# Side-chain changes in a minibinder against a DUF1871 family protein

The target was a DUF1871 family protein from Paenibacillaceae.

Target sequence: MGQHPSTSQTAILKQKYTELYPQAEALVNAWDPIGLIGGGAPPDEYDCITVQLLELLDQGKNAAEIYEFILQELYDHFGMGLNSVKEENLGSYIKKHKDFSSEIVHWYEELKFTVDLD

Starting binder sequence: SEQEEEYERKAKEIIGKIVERLMAKGRSKEMIRRLIKAAIKQLPILQAVAPERLREMIEEAIERAAQ

Folding the sequences together gives this model.
């Protein structure tokens, strides 16, 4: 039993983040956690998680909090937990998601810094 | 084996959830098949299951979700 924004809620949130959404979408699609974008899915395939990440970033969440969120989302939406990964692959799996979490936080903070200077 | 059955149970759950999500977004069956093949390459747990079994799971999930 998982909770996630509806299609209409996602559209409303995209509107709220109109200026940031394309950049956040690019970061999420580069991360491509289950390979859907690489397989040819439309660029908005991860729209639900992208808007939720933007909301968390707007709330000032740090990389550790983002990491916990994306682990929970992968579990809730796809049944993928750390226990789904072979022991030999666990380190790289954790690193991938921690690295993305740091990257998106640094992107958002860098954007805020640039705006403040302007 | 018992471990092999556990891998199959987990793979079926993951494939089912991916298919359900893609069907809810209105993706075609052919696109769903292509996308799951791509997901298999990214997800080691799915690679532990024989390809023929994975194809069966994909088709069963699509059929179930289309009802």
């Amino acid at each position: 039993m998982g909770q996630h924004p509806s299609t209409s809620q996602t559209a409303i949130l995209k509107q709220k983040y109109t200026e940031l959404y394309p950049q956040a979408e690019a970061l999420v699609n580069a991360w491509d956690p289950i390979g859907l974008i690489g397989g040819g899915a439309p660029p908005d395939e991860y729209d639900c998680i992208t808007v939720q990440l933007l909301e968390l970033l707007d709330q000032g969440k740090n990389a550790a909090e983002i990491y916990e969120f994306i682990l929970q989302e992968l579990y809730d939406h796809f049944g993928m937990g750390l226990n789904s990964v072979k022991e030999e692959n666990l380190g790289s799996y954790i690193k991938k998601h921690k690295d993305f979490s740091s990257e998106i936080v640094h992107w958002y903070e860098e954007l805020k810094f640039t705006v403040d200077l302007d | 084996s018992e471990q092999e059955e556990e891998y199959e149970r987990k793979a079926k759950e993951i494939i089912g959830k991916i298919v359900e999500r893609l069907m809810a977004k209105g993706r075609s069956k052919e696109m769903i098949r292509r996308l799951i093949k791509a997901a298999i390459k990214q997800l080691p747990i799915l690679q532990a299951v024989a390809p023929e079994r994975l194809r069966e799971m994909i088709e069963e999930a699509i059929e179930r979700a289309a009802q």

All structures and binding effects described here were computed, and none was measured experimentally.

## 1. p.Lys17Ala and p.Ile18Arg

In the binder's first helix, Lys17 lay against target His77 and Phe78, and Ile18 against target Ile34 and Phe78. Under p.Lys17Ala and p.Ile18Arg, predicted affinity fell far below that of the parent, the best design so far. No reliable pose emerged. Burying a charge among hydrophobic residues may have been costly, although the changes were not separated.

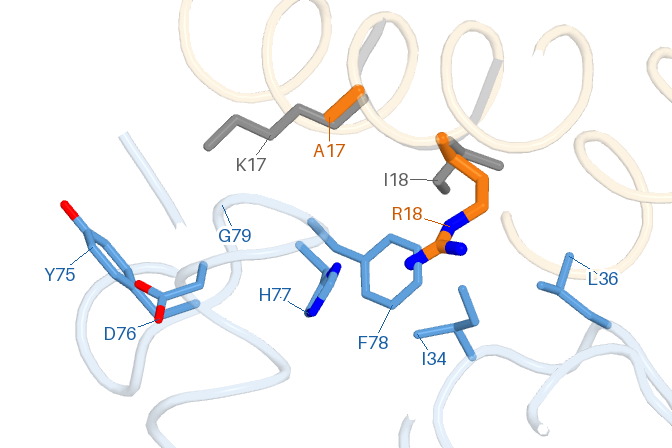
Changes p.Ile18Arg and p.Lys17Ala overlaid on the parent's pose near target Ile34, His77 and Phe78, with old side chains gray, new ones orange and target residues blue. Each close-up shows one of several predicted models, with close polar atoms joined by dashes; the text goes by what most predictions agree on, which may be fewer bonds.

## 2. p.Lys17Gly and p.Leu43His

This variant removed the side chain of binder Lys17 and replaced Leu43, a loop residue touching target Ile34 and Met80. Prediction placed it below the parent, with its binding geometry unresolved. Glycine may have destabilized the helix, or histidine may have been too polar for the hydrophobic patch.

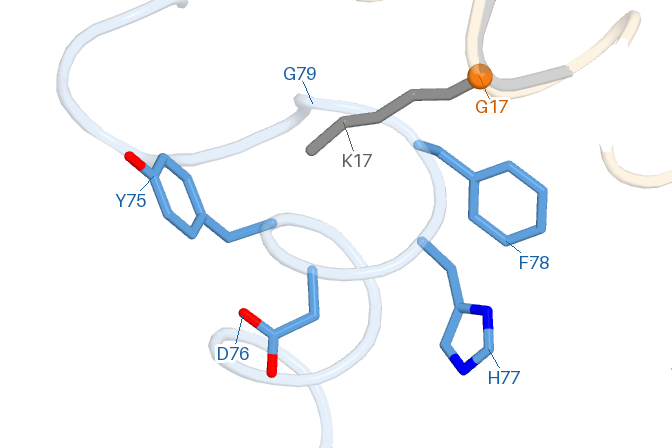
Change p.Lys17Gly beside target His77, Phe78 and Gly79.

## 3. p.Ile18Lys and p.Arg27Met

Binder Ile18 became lysine, and methionine replaced loop residue Arg27, which had touched target Pro42 and formed salt bridges with target Asp44 and Glu45. Computed affinity decreased sharply relative to the parent. No dependable pose was obtained, but both a buried charge and the loss of salt bridges were plausible causes.

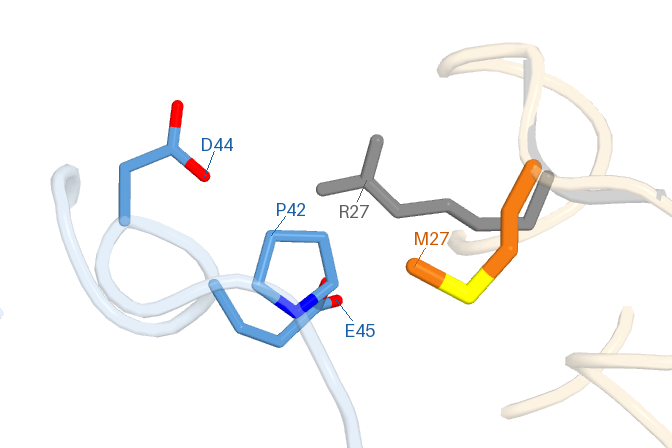
Change p.Arg27Met overlaid on the parent's pose near target Pro42, Asp44 and Glu45.

## 4. p.Lys17Asn and p.Arg21Tyr

Binder Lys17 was changed along with Arg21, one turn further on, which had contacted target Phe78 and hydrogen-bonded to the target Glu45 backbone. The predicted call was no real difference, and the parent was retained.

Asn17 kept the contacts with target His77 and Phe78 and bonded to the latter's backbone. Tyr21 preserved the arginine's contacts and added target His4 and Leu36, while binder Ile18 lost target Ile34. Gains and losses may have cancelled.

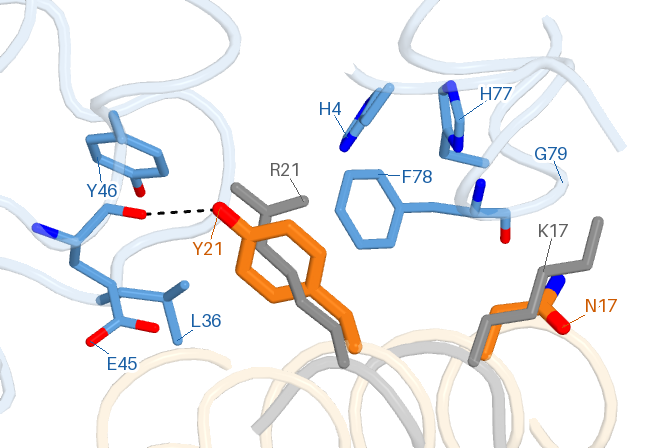
Changes p.Arg21Tyr and p.Lys17Asn among target Leu36, Glu45, His77 and Phe78.

## 5. p.Ile18Phe

An aromatic ring replaced binder Ile18 beside target Ile34 and Phe78. Under p.Ile18Phe, modelled affinity moved downward. Phe18 kept both contacts and reached target Leu36, but binder Lys17 lost target His77 and Phe78, and binder Ile14 traded target Met80 for Phe78. The bulkier ring probably disturbed its neighbors' packing.

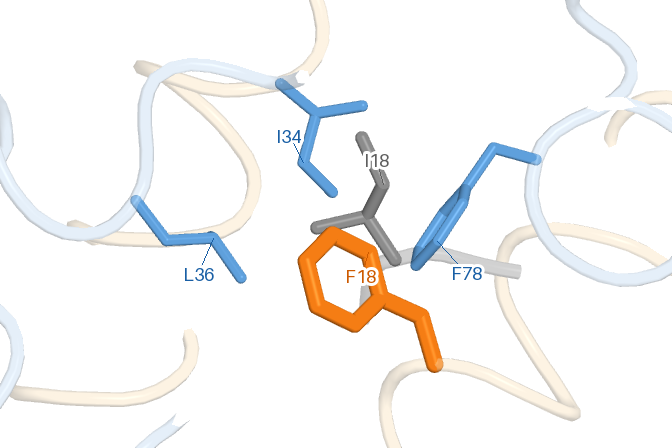
Change p.Ile18Phe beside target Ile34, Leu36 and Phe78.

## 6. p.Arg21His

Histidine replaced binder Arg21, whose partners had been target Phe78 and the target Glu45 backbone. Prediction placed p.Arg21His far above the parent, and it became the new parent.

His21 retained those contacts, packed against target His77 and hydrogen-bonded to the side chains of target Glu45 and His77. A compact imidazole ring can both donate and accept hydrogen bonds, which probably suited it to bridging these two parts of the target.

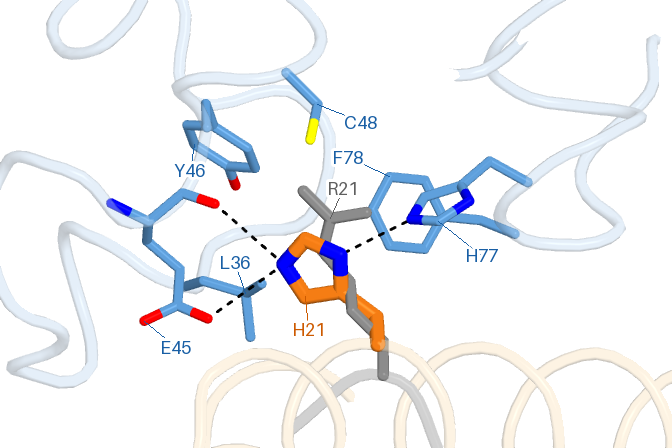
Change p.Arg21His with target Glu45, His77 and Phe78.

## 7. p.Tyr7Asp and p.His21Arg

Aspartate replaced binder Tyr7, which had grazed target Lys86 from the first helix, and the bridging His21 reverted to arginine. Expected affinity decreased relative to the parent. Asp7 made no lasting contact. Arg21 bonded to target His77 but not to target Glu45, suggesting that the broken bridge contributed.

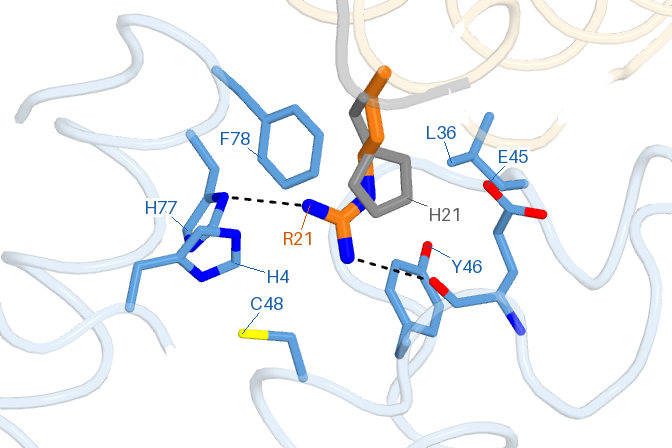
Change p.His21Arg near target Glu45, His77 and Phe78.

## 8. p.Ile18Thr and p.Ala38Gly

In the parent, binder Ile18 touched target Ile34, and Ala38 in the second helix lightly brushed target Gly39. For p.Ile18Thr with p.Ala38Gly, the computed call was about even, and neither was kept.

Thr18 settled against target Leu36 and Phe78, while Gly38 remained marginal. Threonine, being uncharged and branched like isoleucine, may have preserved enough of the packing.

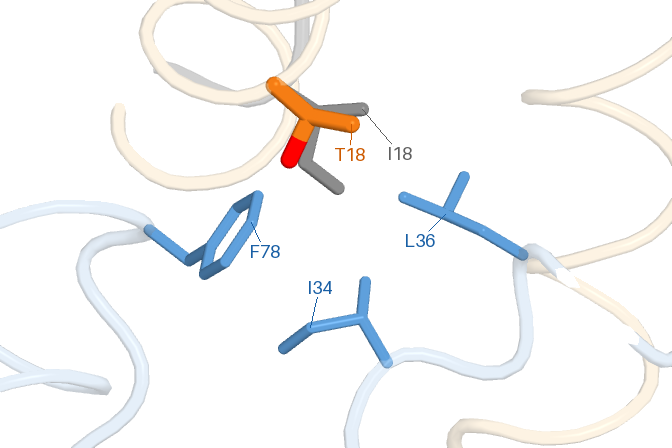
Change p.Ile18Thr among target Ile34, Leu36 and Phe78.

## 9. p.Tyr7Phe and p.Leu35Arg

Binder Tyr7, near target Lys86, lost its hydroxyl, and arginine replaced second-helix Leu35, which had covered target Gly39, Gly40 and Ala41. Under these changes, predicted affinity dropped steeply.

Phe7 rested on target Lys86. Arg35 bonded to the target Gly40 backbone but left target Gly39, and binder Arg27 lost its salt bridge to target Asp44. A long, charged side chain probably fitted this glycine-rich surface poorly, although it was not tested alone.

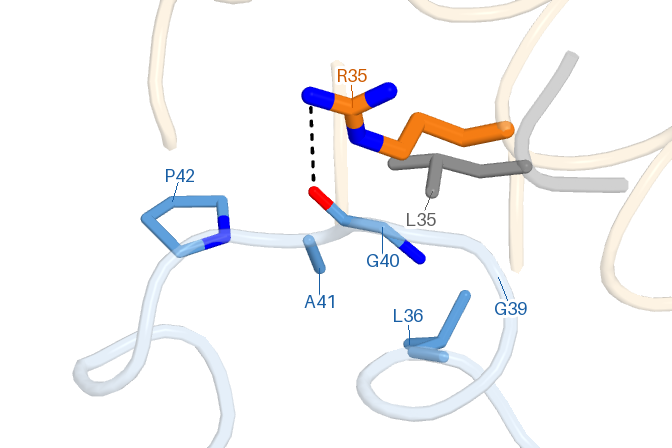
Change p.Leu35Arg beside target Gly39, Gly40 and Ala41.

## 10. p.Arg27Tyr and p.Ile45Thr

Tyrosine replaced binder Arg27, the partner of target Asp44 and Glu45, and threonine replaced third-helix Ile45, which had touched target Ser84. Modelling placed the variant far below the parent.

Tyr27 hydrogen-bonded to target Glu45, and Thr45 to the target Ser84 backbone. However, both salt bridges disappeared, and binder His21 lost its bonds to target His77 and the target Glu45 backbone. The new neutral bonds apparently could not compensate.

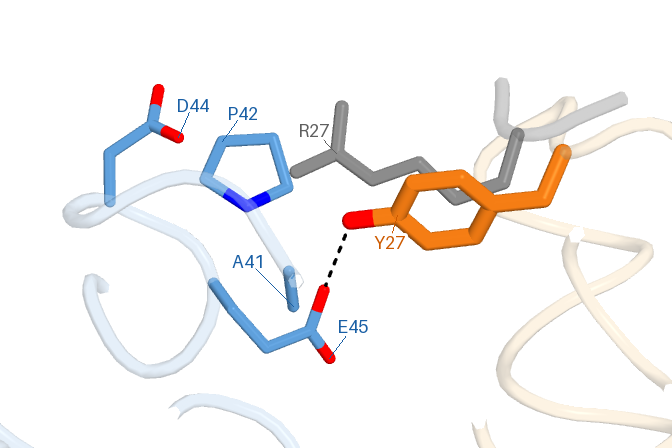
Change p.Arg27Tyr near target Pro42, Asp44 and Glu45.

## 11. p.Lys17Arg

Binder Lys17 had bonded to the target Asp76 backbone and lain along target His77, Phe78 and Gly79. With p.Lys17Arg, predicted affinity roughly matched that of the parent, which was retained. Arg17 reproduced every contact, suggesting that either long, basic side chain served equally well.

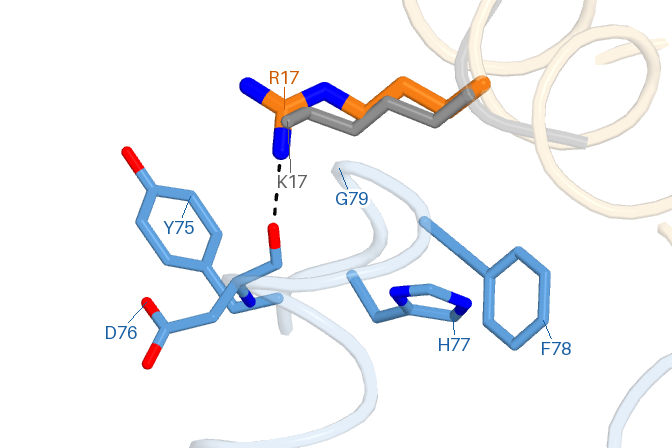
Change p.Lys17Arg alongside target Asp76, His77, Phe78 and Gly79.

## 12. p.Lys10Leu and p.Ala48Glu

Binder Lys10 in the first helix had only skimmed target Asn83 and Ser84, and Ala48 in the third had no stable contact. For p.Lys10Leu with p.Ala48Glu, the predicted call was better, and both were carried forward.

Leu10 packed against target Ser84, and Glu48 formed a salt bridge with target Lys86. Either the nonpolar contact or the charge pair could have strengthened this edge of the interface.

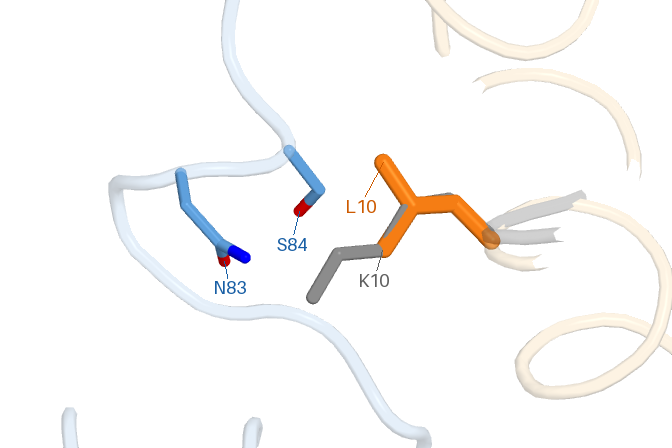
Change p.Lys10Leu beside target Asn83 and Ser84.

## 13. p.Ile14Ser and p.Gln42Asp

Binder Ile14 in the first helix had rested on target Gly79 and Met80, while Gln42 in the second had brushed target Ile34 and Gly35. Under p.Ile14Ser and p.Gln42Asp, computed affinity moved downward.

Ser14 bonded to the target Phe78 backbone but no longer reached target Met80, and Asp42 lay against target Gly35. Lost hydrophobic packing was a plausible cause, as was an acid placed beside a nonpolar surface.

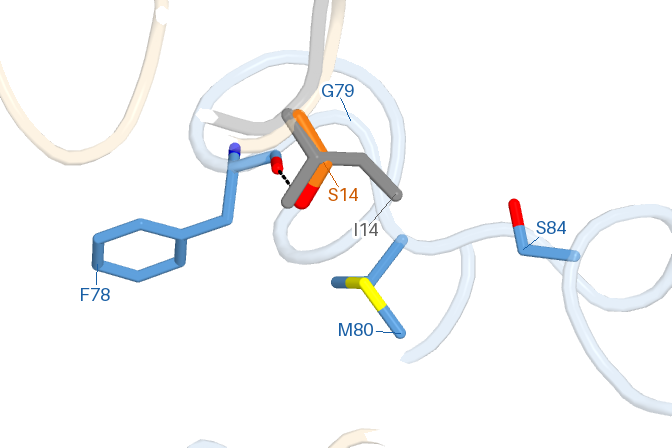
Change p.Ile14Ser near target Phe78, Gly79 and Met80.

## 14. p.His21Arg and p.Ile58Tyr

Binder His21, which linked target Glu45 and His77, became arginine, and fourth-helix Ile58, which had no steady partner on the target, became tyrosine. Prediction placed the variant below the parent. Tyr58 stayed off the interface, and Arg21 again lacked bonds to target Glu45, the likelier source of the decline.

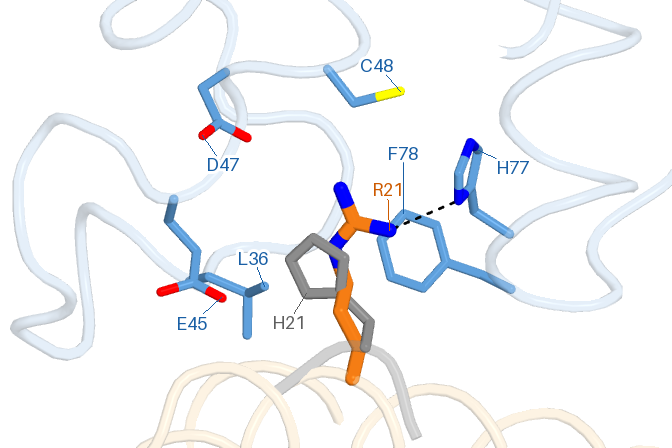
Change p.His21Arg among target Glu45, Asp47, His77 and Phe78.

## 15. p.His21Arg and p.Lys37Arg

The same replacement of the bridging binder His21 was paired with a conservative change at second-helix Lys37, which had no persistent target contact. Modelled affinity decreased relative to the parent. Arg37 found no partner, and Arg21 engaged target His77 and Phe78 without target Glu45. Similar losses alongside different companion changes pointed to position 21.

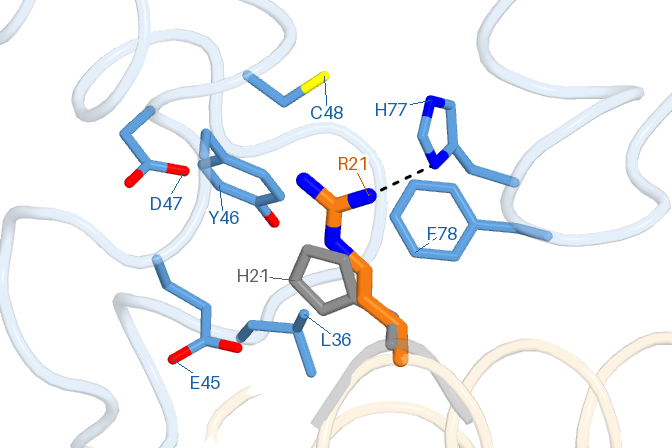
Change p.His21Arg with target Leu36, Glu45, His77 and Phe78.

## 16. p.Arg34Gln and p.Gln42Ala

In the binder's second helix, Arg34 had made no stable contact, and Gln42 had grazed target Ile34 and Gly35. For p.Arg34Gln with p.Gln42Ala, the computed call was better, and the variant became the parent.

Binder Gln34 hydrogen-bonded to the target Gly39 backbone, while Ala42 remained peripheral. Binder Leu35, Leu43 and Glu48 gained packing against target Leu36, Ile34 and Lys86, respectively. The new bond or a closer overall fit may have helped, but neither change could be credited alone.

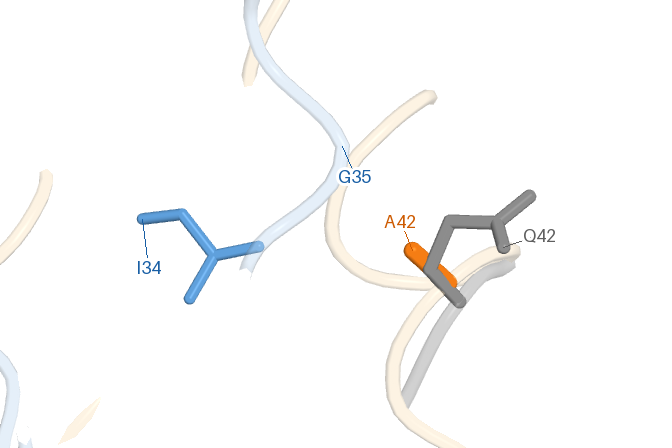
Change p.Gln42Ala beside target Ile34 and Gly35.

## 17. p.Ala24Lys

Binder Ala24, late in the first helix, had made slight contact with target Thr7. Under p.Ala24Lys, predicted affinity was essentially unmoved, and the change was not kept. Lys24 only brushed target Met1, consistent with a position contributing little to the interface.

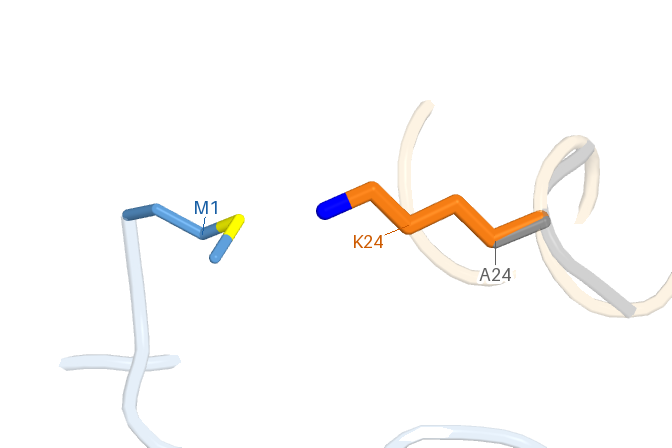
Change p.Ala24Lys near target Met1.

## 18. p.Lys25Ile and p.Glu48Gln

Binder Lys25 in the first helix had formed a salt bridge with target Asp47, bonded to the target Asp44 backbone and touched target Glu45. Binder Glu48 had paired with target Lys86. Modelling placed p.Lys25Ile with p.Glu48Gln far below the parent.

Ile25 and Gln48 still touched target Glu45 and Lys86, respectively, but both salt bridges and the backbone bond were gone. Packing alone apparently could not replace them, although each change's share was unresolved.

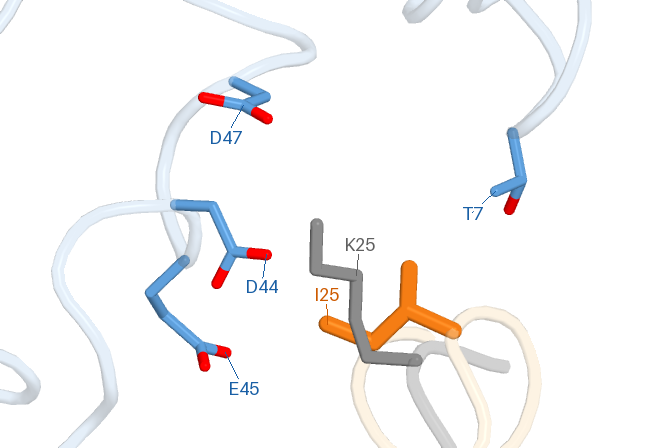
Change p.Lys25Ile near target Asp44, Glu45 and Asp47.

## Final design and target preferences

Variant 16 was the best design overall, carrying p.Lys10Leu, p.Arg21His, p.Arg34Gln, p.Gln42Ala and p.Ala48Glu. Its predicted binding was far better than that of the starting design, and its interface was modelled with confidence.

Final binder sequence: SEQEEEYERLAKEIIGKIVEHLMAKGRSKEMIRQLIKAAIKALPILQEVAPERLREMIEEAIERAAQ

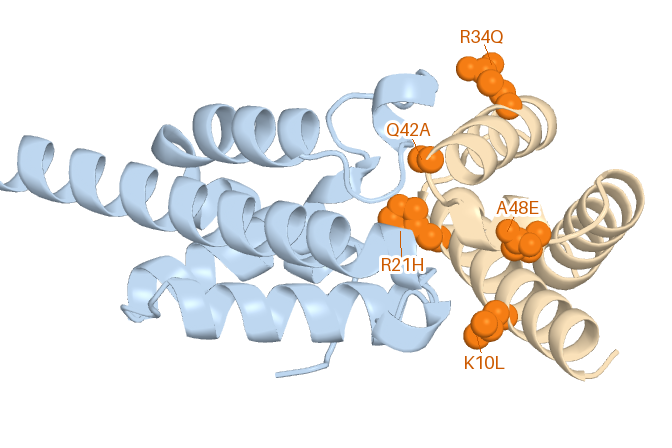
The final complex, with the target pale blue, the binder pale orange and side chains that differ from the start as orange spheres.

The predictions most clearly favored histidine at binder position 21, bridging target Glu45 and His77. Around it, they favored aliphatic binder residues: Ile14 on target Gly79 and Met80, Ile18 on target Ile34 and Phe78, Leu35 on target Leu36, Gly39 and Ala41, Leu43 on target Ile34 and Met80, and Ile45 on target Ser84.

They also favored complementary charges, with binder Lys25 and Arg27 facing target Asp44, Glu45 and Asp47, and binder Glu48 facing target Lys86. Binder position 17 accepted lysine or arginine, and glutamine at binder position 34 supplied a bond to the target backbone.

The predictions disfavored phenylalanine at binder position 18 and arginine at 21. On the less certain evidence of paired changes, they also argued against positive charges at 18 or 35, polar residues at 14 or 43, and neutral replacements for the salt-bridging residues at 25, 27 and 48.